The target was a Tse2 ADP-ribosyltransferase toxin domain-containing protein from a eukaryote, possibly just one domain of it: MSLVKRFNIFPRTLYRVQPKIAVNLRNYETQMALGRTSYDLKTVNGLVMPAVGEEFIGPNGMSLRPATDKMIGILKEFKGEPRVYAMLEGSPVPAGLVVLHEHSDHYSLQTSEPITLDALNAKMTEFLKTIPSQTREQFFAQMADEDDQDN

The starting binder was a 125-residue nanobody (VHH): QVQLQESGGGLVQAGGSLRLSCTTSGFPAAFLSVSWFRQAPGEEREFVGAITSARGSTDYADSVKGRFTISRDNAKNTFYLQMNSLKTEDTAVYYCAASRRLRLFSREESRYRYWGQGTQVTVSS

In silico complex, binder last:
């Protein structure tokens, strides 16, 4: 059983891959109505509720990953021309948000208090506008340099 | 591929100030770690100072600490070396050098893959 850890600063450099700056997290009920199996969060009466337990019980926010083989694989297979947003180690997590380490190399950026989905998407979109991003090609070029130079 | 171009060198009197610029292209400046080096005539190239891409941490050679300041403007893809209280010993060709590693924080020139052409700074007495 995985124990979830919570952070108010980014504990390591974490990446978000998405095609556009706008954050549009997938609501469970909407995804089920479309016959889909994947989702990002659930709502109760239009509110995304903060995760407060010590156990992972399902998706509840924006997925983030460090630069692992899994992240690289996801990026290689991503259709179109995604942007790779970098949340640098040691930078602050915005007020009203929290980072969870849920299991293995999977992290998420989540709400720390009840909030509507539209407001959460807007808050996260404004956050992504404040952090650096790069193309898929630039990310791979950076990773090649990281592999070539030991510290 | 990362390209670097220094500018802002020139002749200045001892005690004066000068600001060098290092304009970058081919990679977002936010993801570059940049260092300044200098080489006086007949001398080996020496470390001046560095700034990391991650937190913007800086490091300076003892000979320039307190007088020189490195900064950056990511929107302009430019790194700066502000040189104050210049001495004749500061006369050199100044180079900017870069790495695409987020946290490179090294005084060793071999750790930096990309280099500018250099700009001459001459400090007269």
């Amino acid at each position: 059983m995985s124990l979830v850890k919570r952070f108010n600063i980014f504990p390591r450099t974490l990446y978000r891959v998405q095609p556009k700056i706008a954050v549009n997290l997938r609501n469970y009920e909407t995804q089920m109505a479309l016959g889909r199996t994947s989702y990002d969060l659930k709502t109760v009466n239009g509110l995304v509720m903060p995760a407060v337990g010590e156990e992972f019980i399902g998706p509840n926010g924006m997925s983030l990953r460090p630069a692992t083989d899994k992240m690289i694989g996801i990026l290689k297979e991503f259709k179109g021309e995604p942007r790779v947003y970098a949340m640098l180690e040691g930078s602050p997590v915005p007020a009203g948000l929290v980072v969870l380490h849920e299991h293995s190399d999977h992290y998420s950026l989540q709400t720390s208090e009840p909030i509507t989905l539209d407001a959460l998407n807007a808050k996260m979109t404004e956050f992504l506008k404040t952090i650096p991003s790069q193309t898929r090609e630039q990310f791979f070029a950076q990773m090649a340099d990281e592999d070539d130079q030991d510290n | 591929q990362v390209q670097l171009q220094e500018s802002g060198g020139g002749l200045v009197q001892a005690g004066g100030s000068l600001r060098l610029s290092c304009t970058t292209s081919g990679f977002p400046a936010a993801f570059l770690s940049v260092s300044w080096f200098r080489q006086a005539p007949g001398e080996e190239r020496e470390f001046v100072g560095a700034i990391t891409s991650a937190r913007g941490s800086t490091d300076y050679a003892d000979s320039v600490k307190g007088r020189f300041t490195i900064s950056r403007d990511n929107a302009k893809n430019t790194f700066y070396l502000q040189m104050n209280s210049l001495k004749t010993e500061d006369t050199a060709v100044y180079y900017c050098a870069a790495s695409r590693r987020l946290r490179l924080f090294s005084r060793e020139e071999s750790r930096y893959r990309y280099w500018g052409q250099g700009t001459q700074v001459t400090v007269s007495s």

The site on the target combined a helical face (Gln138, Ala141, Gln142, Asp145, Glu146) with the loops on either side, Pro132 to Gln134 and Asp148 to Asn151. It also took in the strand residues Tyr15 and Ala86 and the loop residues Thr13 and Leu88 to Gly90. Numbering is sequential along each chain and follows no antibody scheme.

All structures and effects on binding here came from a prediction model, and none was measured in a lab. Each design was made from the running best and compared with it. At first that was the starting nanobody, which the model could not place on the target with confidence.

## Design 1: F27L

This change replaced the binder's Phe27, in CDR1, with a smaller, non-aromatic leucine. Without a reliable starting pose, Phe27 had no contacts to assign. The design underperformed in silico and was dropped. Its placement was also uncertain, so contacts could not explain the difference.

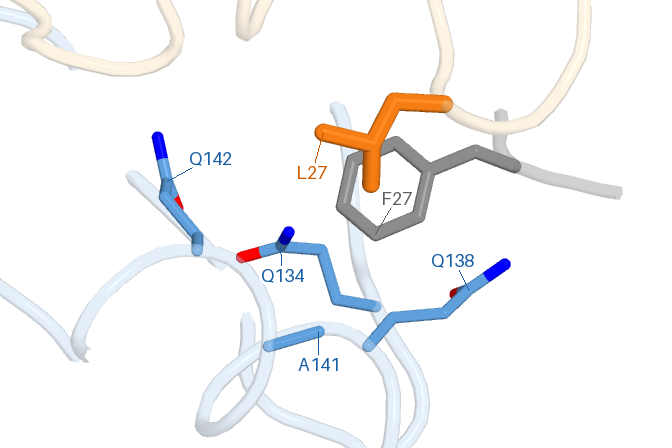
F27L is shown with the old side chain in gray, the new one in orange, and target residues Gln134, Gln138, Ala141 and Gln142 in blue. These views use one predicted model apiece and draw its polar contacts as dashes; only those that persist from model to model count as bonds in the text.

## Design 2: R111K

In the binder's CDR3, Arg111, which likewise had no assignable contacts, became lysine. Predicted affinity increased, and this became the running best. The model now settled on a pose, with Lys111 just brushing target Asp150 and Asn151. Lysine keeps the positive charge on a smaller end group, which may have fitted better beside this acidic loop, though such light contact explained little.

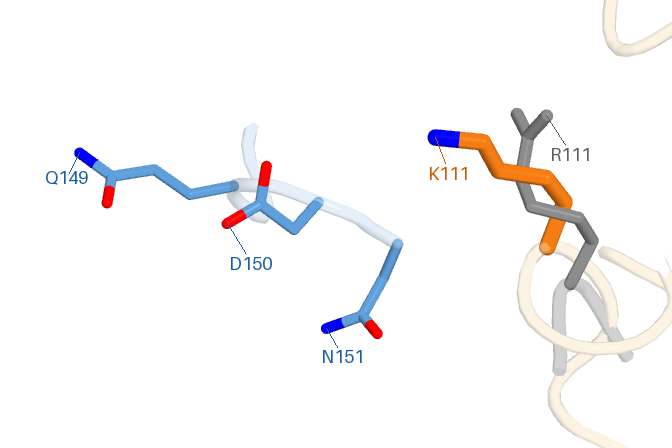
R111K is shown with target Gln149, Asp150 and Asn151.

## Design 3: L102P

Proline replaced CDR3's Leu102, which had rested against target Gln142 and hydrogen-bonded through its backbone to Glu146. The modelled interaction got much weaker, and no dependable pose remained. Proline has no backbone NH and restricts loop shape, so it probably disrupted that hydrogen bond along with the packing.

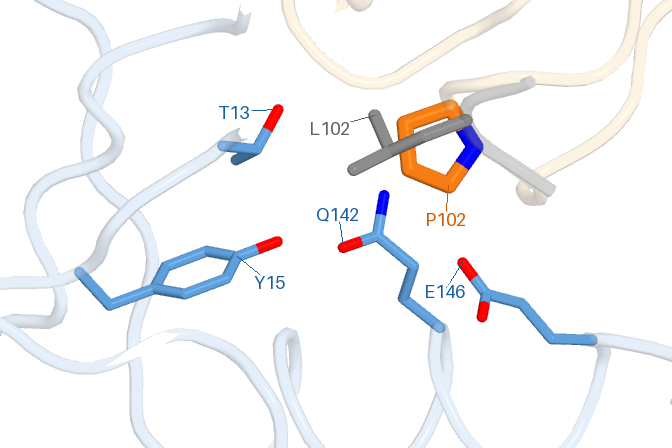
L102P appears with target Thr13, Tyr15, Gln142 and Glu146.

## Design 4: P28V

CDR1's Pro28, which lay against Gln138 on the target helix, was changed to valine. This design was far inferior by the score, and the model could no longer place it reliably. Since valine is also small and nonpolar, proline's value may have lain in how its ring held the loop.

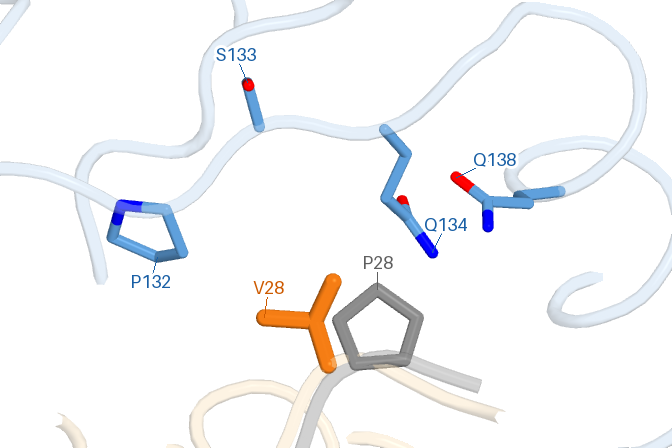
P28V is drawn with target Pro132, Ser133, Gln134 and Gln138.

## Design 5: F27Y+A30V+K111H

Three binder positions changed together. Phe27 had packed against target Gln138 and Gln142, Ala30 had sat on target Pro132, and Lys111 had grazed target Asp150 and Asn151. Predicted affinity decreased sharply, and the pose became uncertain. Valine might have crowded Pro132, and histidine would have given up most of lysine's charge, but no single change could be blamed.

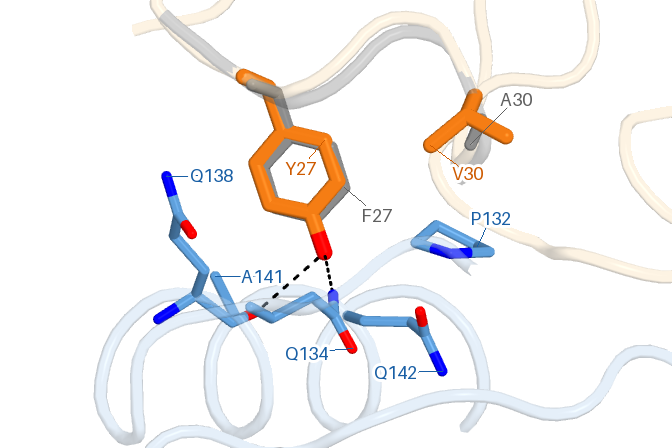
F27Y+A30V is shown with target Pro132, Gln134, Gln138, Ala141 and Gln142.

## Design 6: S53E

Ser53 in CDR2, only lightly in contact with target Leu88, became glutamate. The result was inferior by the score and lacked a trustworthy pose. A longer, negatively charged side chain was plausibly a poor neighbour for the target's nonpolar Leu88 and acidic Glu89.

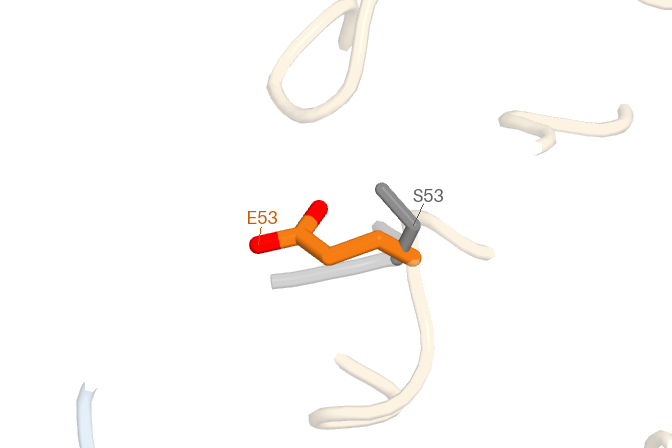
S53E is shown alone, with no target residue close enough to be drawn.

## Design 7: F27L+F31E+R100S

Before these changes, the binder's Phe27 had touched target Gln138 and Gln142, and its Phe31 had covered target Ala86, Pro132, Ser133 and Gln134. CDR3's Arg100 had lain along target Ala141 and Asp145, forming a salt bridge with the latter. The design underperformed badly in silico, with no settled placement. Losing two aromatic rings and a charge pair probably removed too much support, although the individual costs could not be separated.

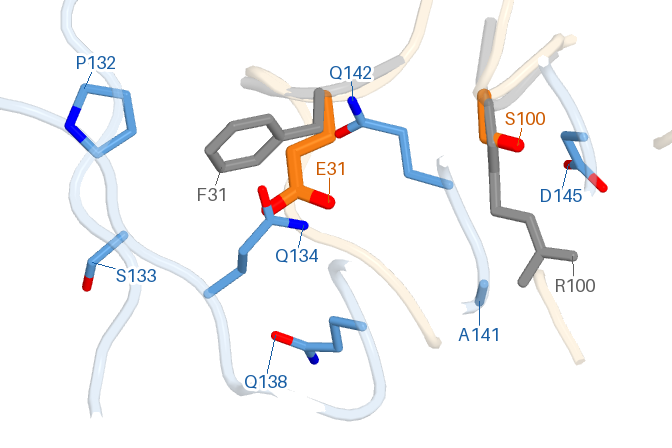
F31E+R100S is shown on the earlier design's pose, with target Pro132, Ser133, Gln134, Gln138, Ala141, Gln142 and Asp145.

## Design 8: R113Y

Tyrosine took the place of CDR3's Arg113, which had formed salt bridges with target Asp145 and Asp148. The modelled interaction got weaker, and the model lost confidence in the pose. Tyrosine can donate a hydrogen bond but cannot offset neighbouring carboxylates, which suggested that this position needed a positive charge.

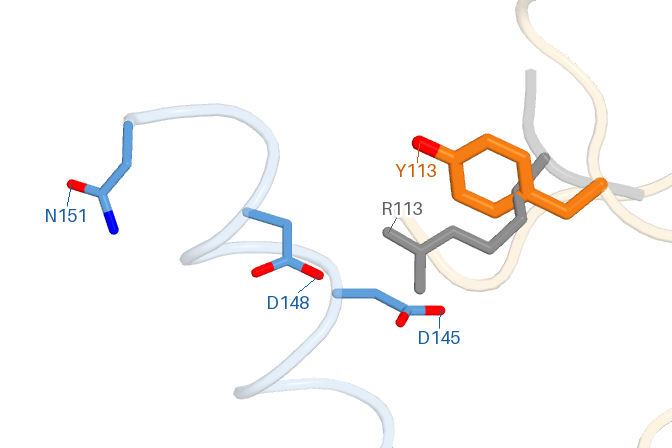
R113Y appears with target Asp145, Asp148 and Asn151.

## Design 9: R100Y

The same substitution was made at binder Arg100, which had packed against target Ala141 and Asp145 and paired with the aspartate's charge. A large decrease in predicted affinity followed, leaving R111K as the only change retained. There was no reliable pose to inspect. Arginine offers a flexible stalk for packing and a charged tip, and a rigid, neutral ring probably could not do both jobs.

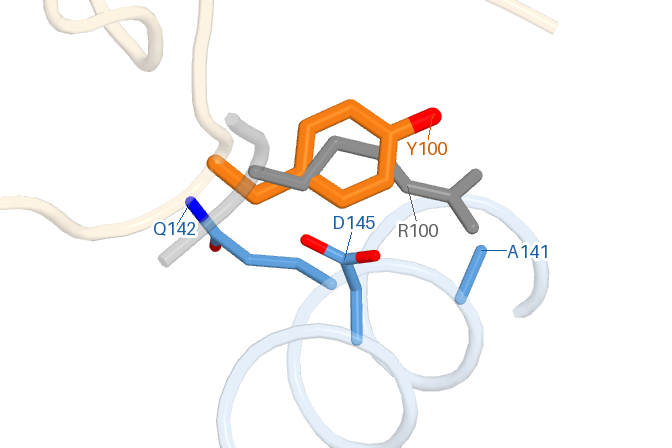
R100Y is drawn with target Ala141, Gln142 and Asp145.

## Design 10: F27Y+F105L+R113K

Of these binder residues, Phe27 had leaned on target Gln138 and Gln142, Phe105 in CDR3 had made no consistent target contact, and Arg113 had bridged target Asp145 and Asp148. The design was far superior by the score and became the running best, carrying all three changes forward.

Tyr27 still packed against target Gln138, and it hydrogen-bonded to that residue's backbone and to Gln134. Lys113 kept the salt bridges, while Leu105 still had no steady partner. Elsewhere, binder Leu102 gained contact with target Thr13. Tyrosine's hydrogen bonds were the most visible explanation, but this comparison alone could not divide the credit.

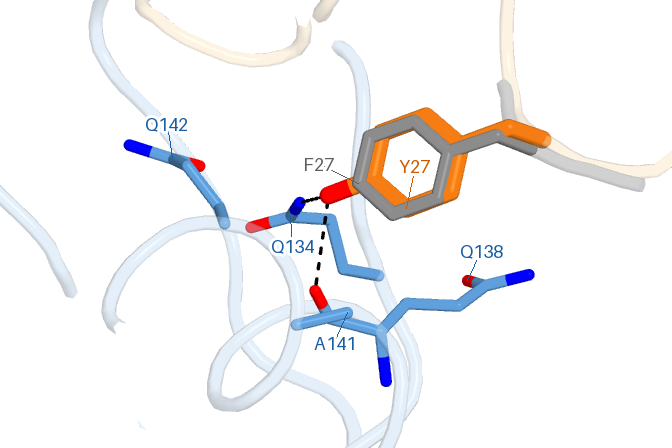
F27Y is shown with target Gln134, Gln138, Ala141 and Gln142.

## Design 11: F31Y+R101E+R103Y

Binder Phe31 had nestled against target Ala86 and Pro132 to Gln134. In CDR3, Arg101 had lain against target Asp145 and Glu146, and Arg103 had formed a salt bridge with target Glu89. With all three replaced, the modelled interaction got far weaker and the placement became unreliable. Putting glutamate beside acidic residues while removing a salt bridge was a likely cause. The effect of the added hydroxyl at binder position 31 remained unknown.

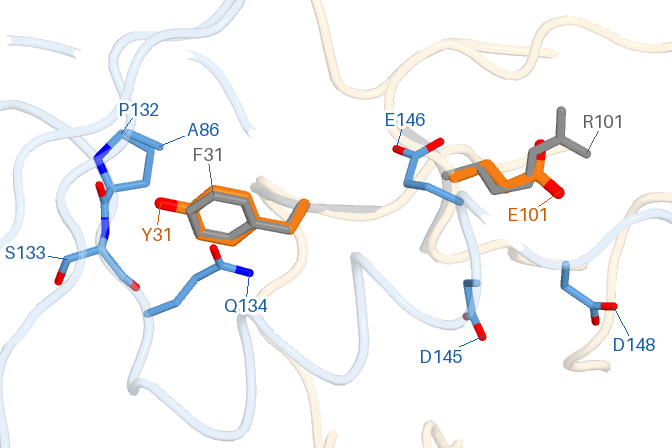
F31Y+R101E is laid onto the earlier design's pose, with target Ala86, Pro132, Ser133, Gln134, Asp145, Glu146 and Asp148.

## Design 12: Y27F

This change removed only the hydroxyl of binder Tyr27, a residue that had hydrogen-bonded to target Gln134 and the Gln138 backbone while packing against Gln138. Predicted affinity decreased, so the tyrosine stayed. Phe27 retained the packing but lost the hydrogen bonds. That isolated the hydroxyl's contribution and suggested that F27Y had supplied at least part of the gain in design 10.

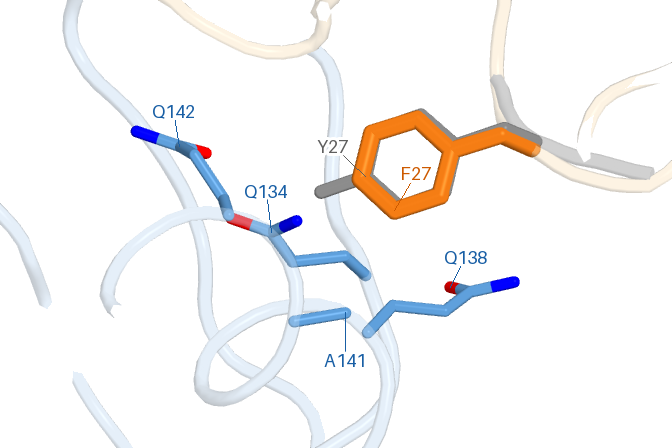
Y27F appears with target Gln134, Gln138, Ala141 and Gln142.

## Design 13: R101Y

Binder Arg101, which had rested on target Asp145 and Glu146, was changed to tyrosine. The design underperformed by a wide margin in silico. Tyr101 lay against target Glu146 and Gln149, and binder Lys111 gained a backbone hydrogen bond to Gln149. However, binder Leu102 lost both its contact with target Thr13 and its backbone bond to Glu146. The likely costs were the missing positive charge and a shift in how CDR3 sat.

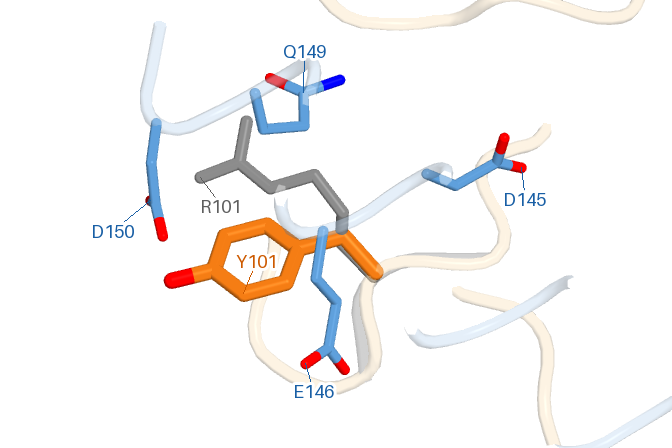
R101Y is drawn with target Asp145, Glu146, Gln149 and Asp150.

## Design 14: L102R

Arginine replaced binder Leu102, which had touched target Thr13 and Gln142 and bonded through its backbone to Glu146. By the score, this design was greatly inferior.

Arg102 kept the Gln142 and Glu146 contacts and hydrogen-bonded to target Tyr15, but no longer packed against Thr13. Binder Arg100 also gained a backbone hydrogen bond to target Gln142. The contacts alone did not explain so large a loss. Partly burying a bulky, charged group may have cost more than the new bonds returned.

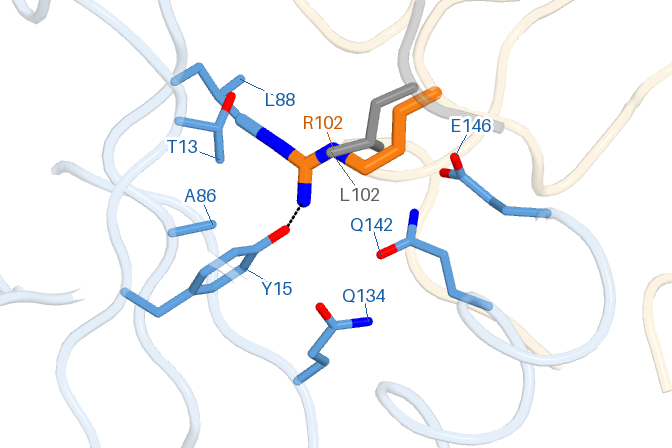
L102R is shown with target Thr13, Tyr15, Ala86, Leu88, Gln134, Gln142 and Glu146.

## Design 15: S53A

Binder Ser53, which had only skimmed target Leu88, lost its hydroxyl to become alanine. The modelled interaction got stronger, making this the running best. Ala53 touched Leu88 just as lightly, so no new contact at this position accounted for the gain. A small nonpolar group may have suited the neighbouring leucine, consistent with glutamate's poorer showing here.

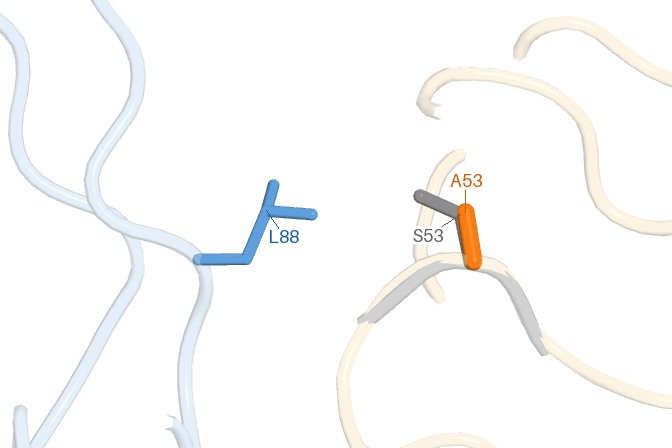
S53A appears with target Leu88.

## Design 16: A53S+A54V+K113R

Two reversions accompanied a larger side chain at CDR2 position 54. Binder Ala53 had grazed target Leu88, binder Ala54 had lightly met target Thr13 and Glu89, and binder Lys113 had paired with target Asp145 and Asp148. Predicted affinity decreased steeply, and no convincing pose emerged. Ser53 and Arg113 had both appeared in confidently placed designs, so crowding by Val54 was a reasonable suspicion. It was not tested alone, however, and A53S also undid a favourable change.

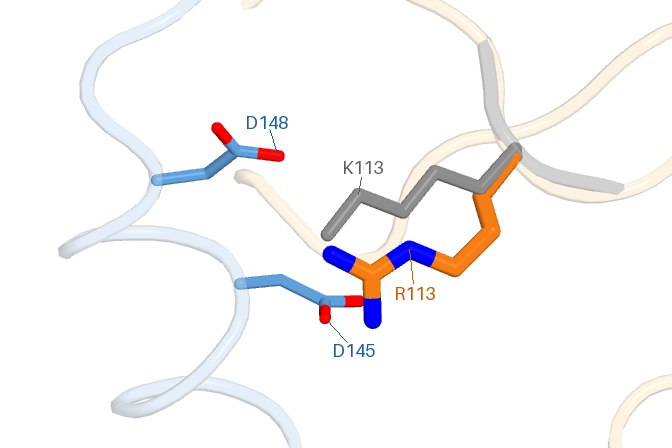
K113R is shown on the earlier design's pose, with target Asp145 and Asp148.

## Design 17: Y27F+S33P+R103D

Binder Tyr27 had hydrogen-bonded to target Gln134 and the backbone of Gln138, against which it also packed. CDR1's Ser33 had no regular target contact, and CDR3's Arg103 had paired with target Glu89. The combination heavily underperformed the running best in silico and could not be placed with confidence. Y27F had already been unfavourable alone. In addition, Asp103 may have repelled target Glu89 and Pro33 may have distorted the binder's backbone.

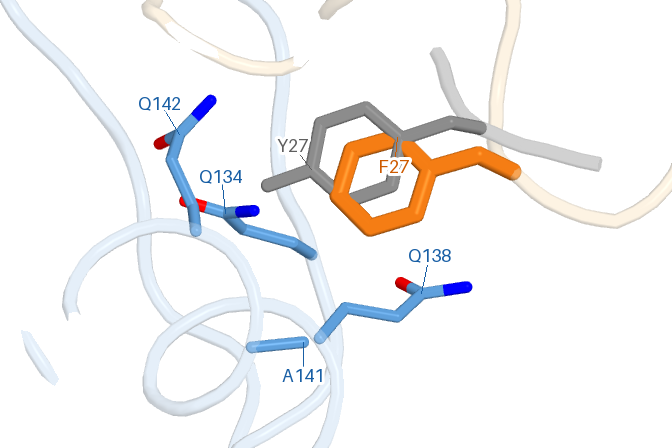
Y27F is drawn with target Gln134, Gln138, Ala141 and Gln142.

## The overall best and what the predictions favoured

The best was design 15, which carried F27Y+S53A+F105L+R111K+R113K. It was far superior to the start by the score and had a confidently predicted interface.

Its sequence was: QVQLQESGGGLVQAGGSLRLSCTTSGYPAAFLSVSWFRQAPGEEREFVGAITAARGSTDYADSVKGRFTISRDNAKNTFYLQMNSLKTEDTAVYYCAASRRLRLLSREESKYKYWGQGTQVTVSS

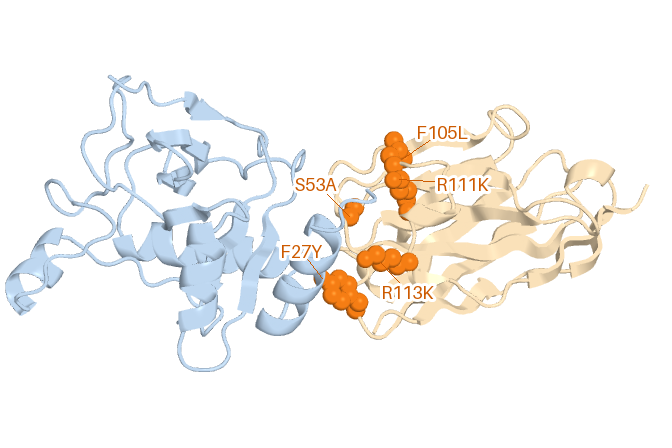
The whole final complex is shown with the target in pale blue, the binder in pale orange, and the side chains that differ from the start as orange spheres.

The predictions favoured positive side chains facing the target's acidic residues. In the best design, salt bridges joined binder Arg100 to target Asp145, binder Arg101 to target Glu146, and binder Lys113 to target Asp145 and Asp148. The binder's Arg55 and Arg103 both paired with target Glu89, and Arg55 added a backbone-to-backbone hydrogen bond, though neither arginine was varied alone. Lysine was preferred to arginine at binder position 111, where it ended up hydrogen-bonded to the backbone of target Asp150.

On the uncharged part of the site, the predictions favoured close packing. Binder Tyr27 supplied a ring and a hydroxyl for the target's glutamines, Pro28 sat on target Gln138, and Ala30 and Phe31 covered the patch around target Pro132. Binder position 102 did best with leucine, nonpolar and with its backbone free to bond to target Glu146, and position 53 did best with a small alanine. Leu105 was carried along without evidence of its own benefit.

The predictions argued against trading the positive charge at binder positions 100, 101 or 113 for tyrosine, replacing Pro28 with valine, removing the Tyr27 hydroxyl, or putting proline or arginine at 102. Every design that added an acidic residue also underperformed in silico, although only S53E tested one alone.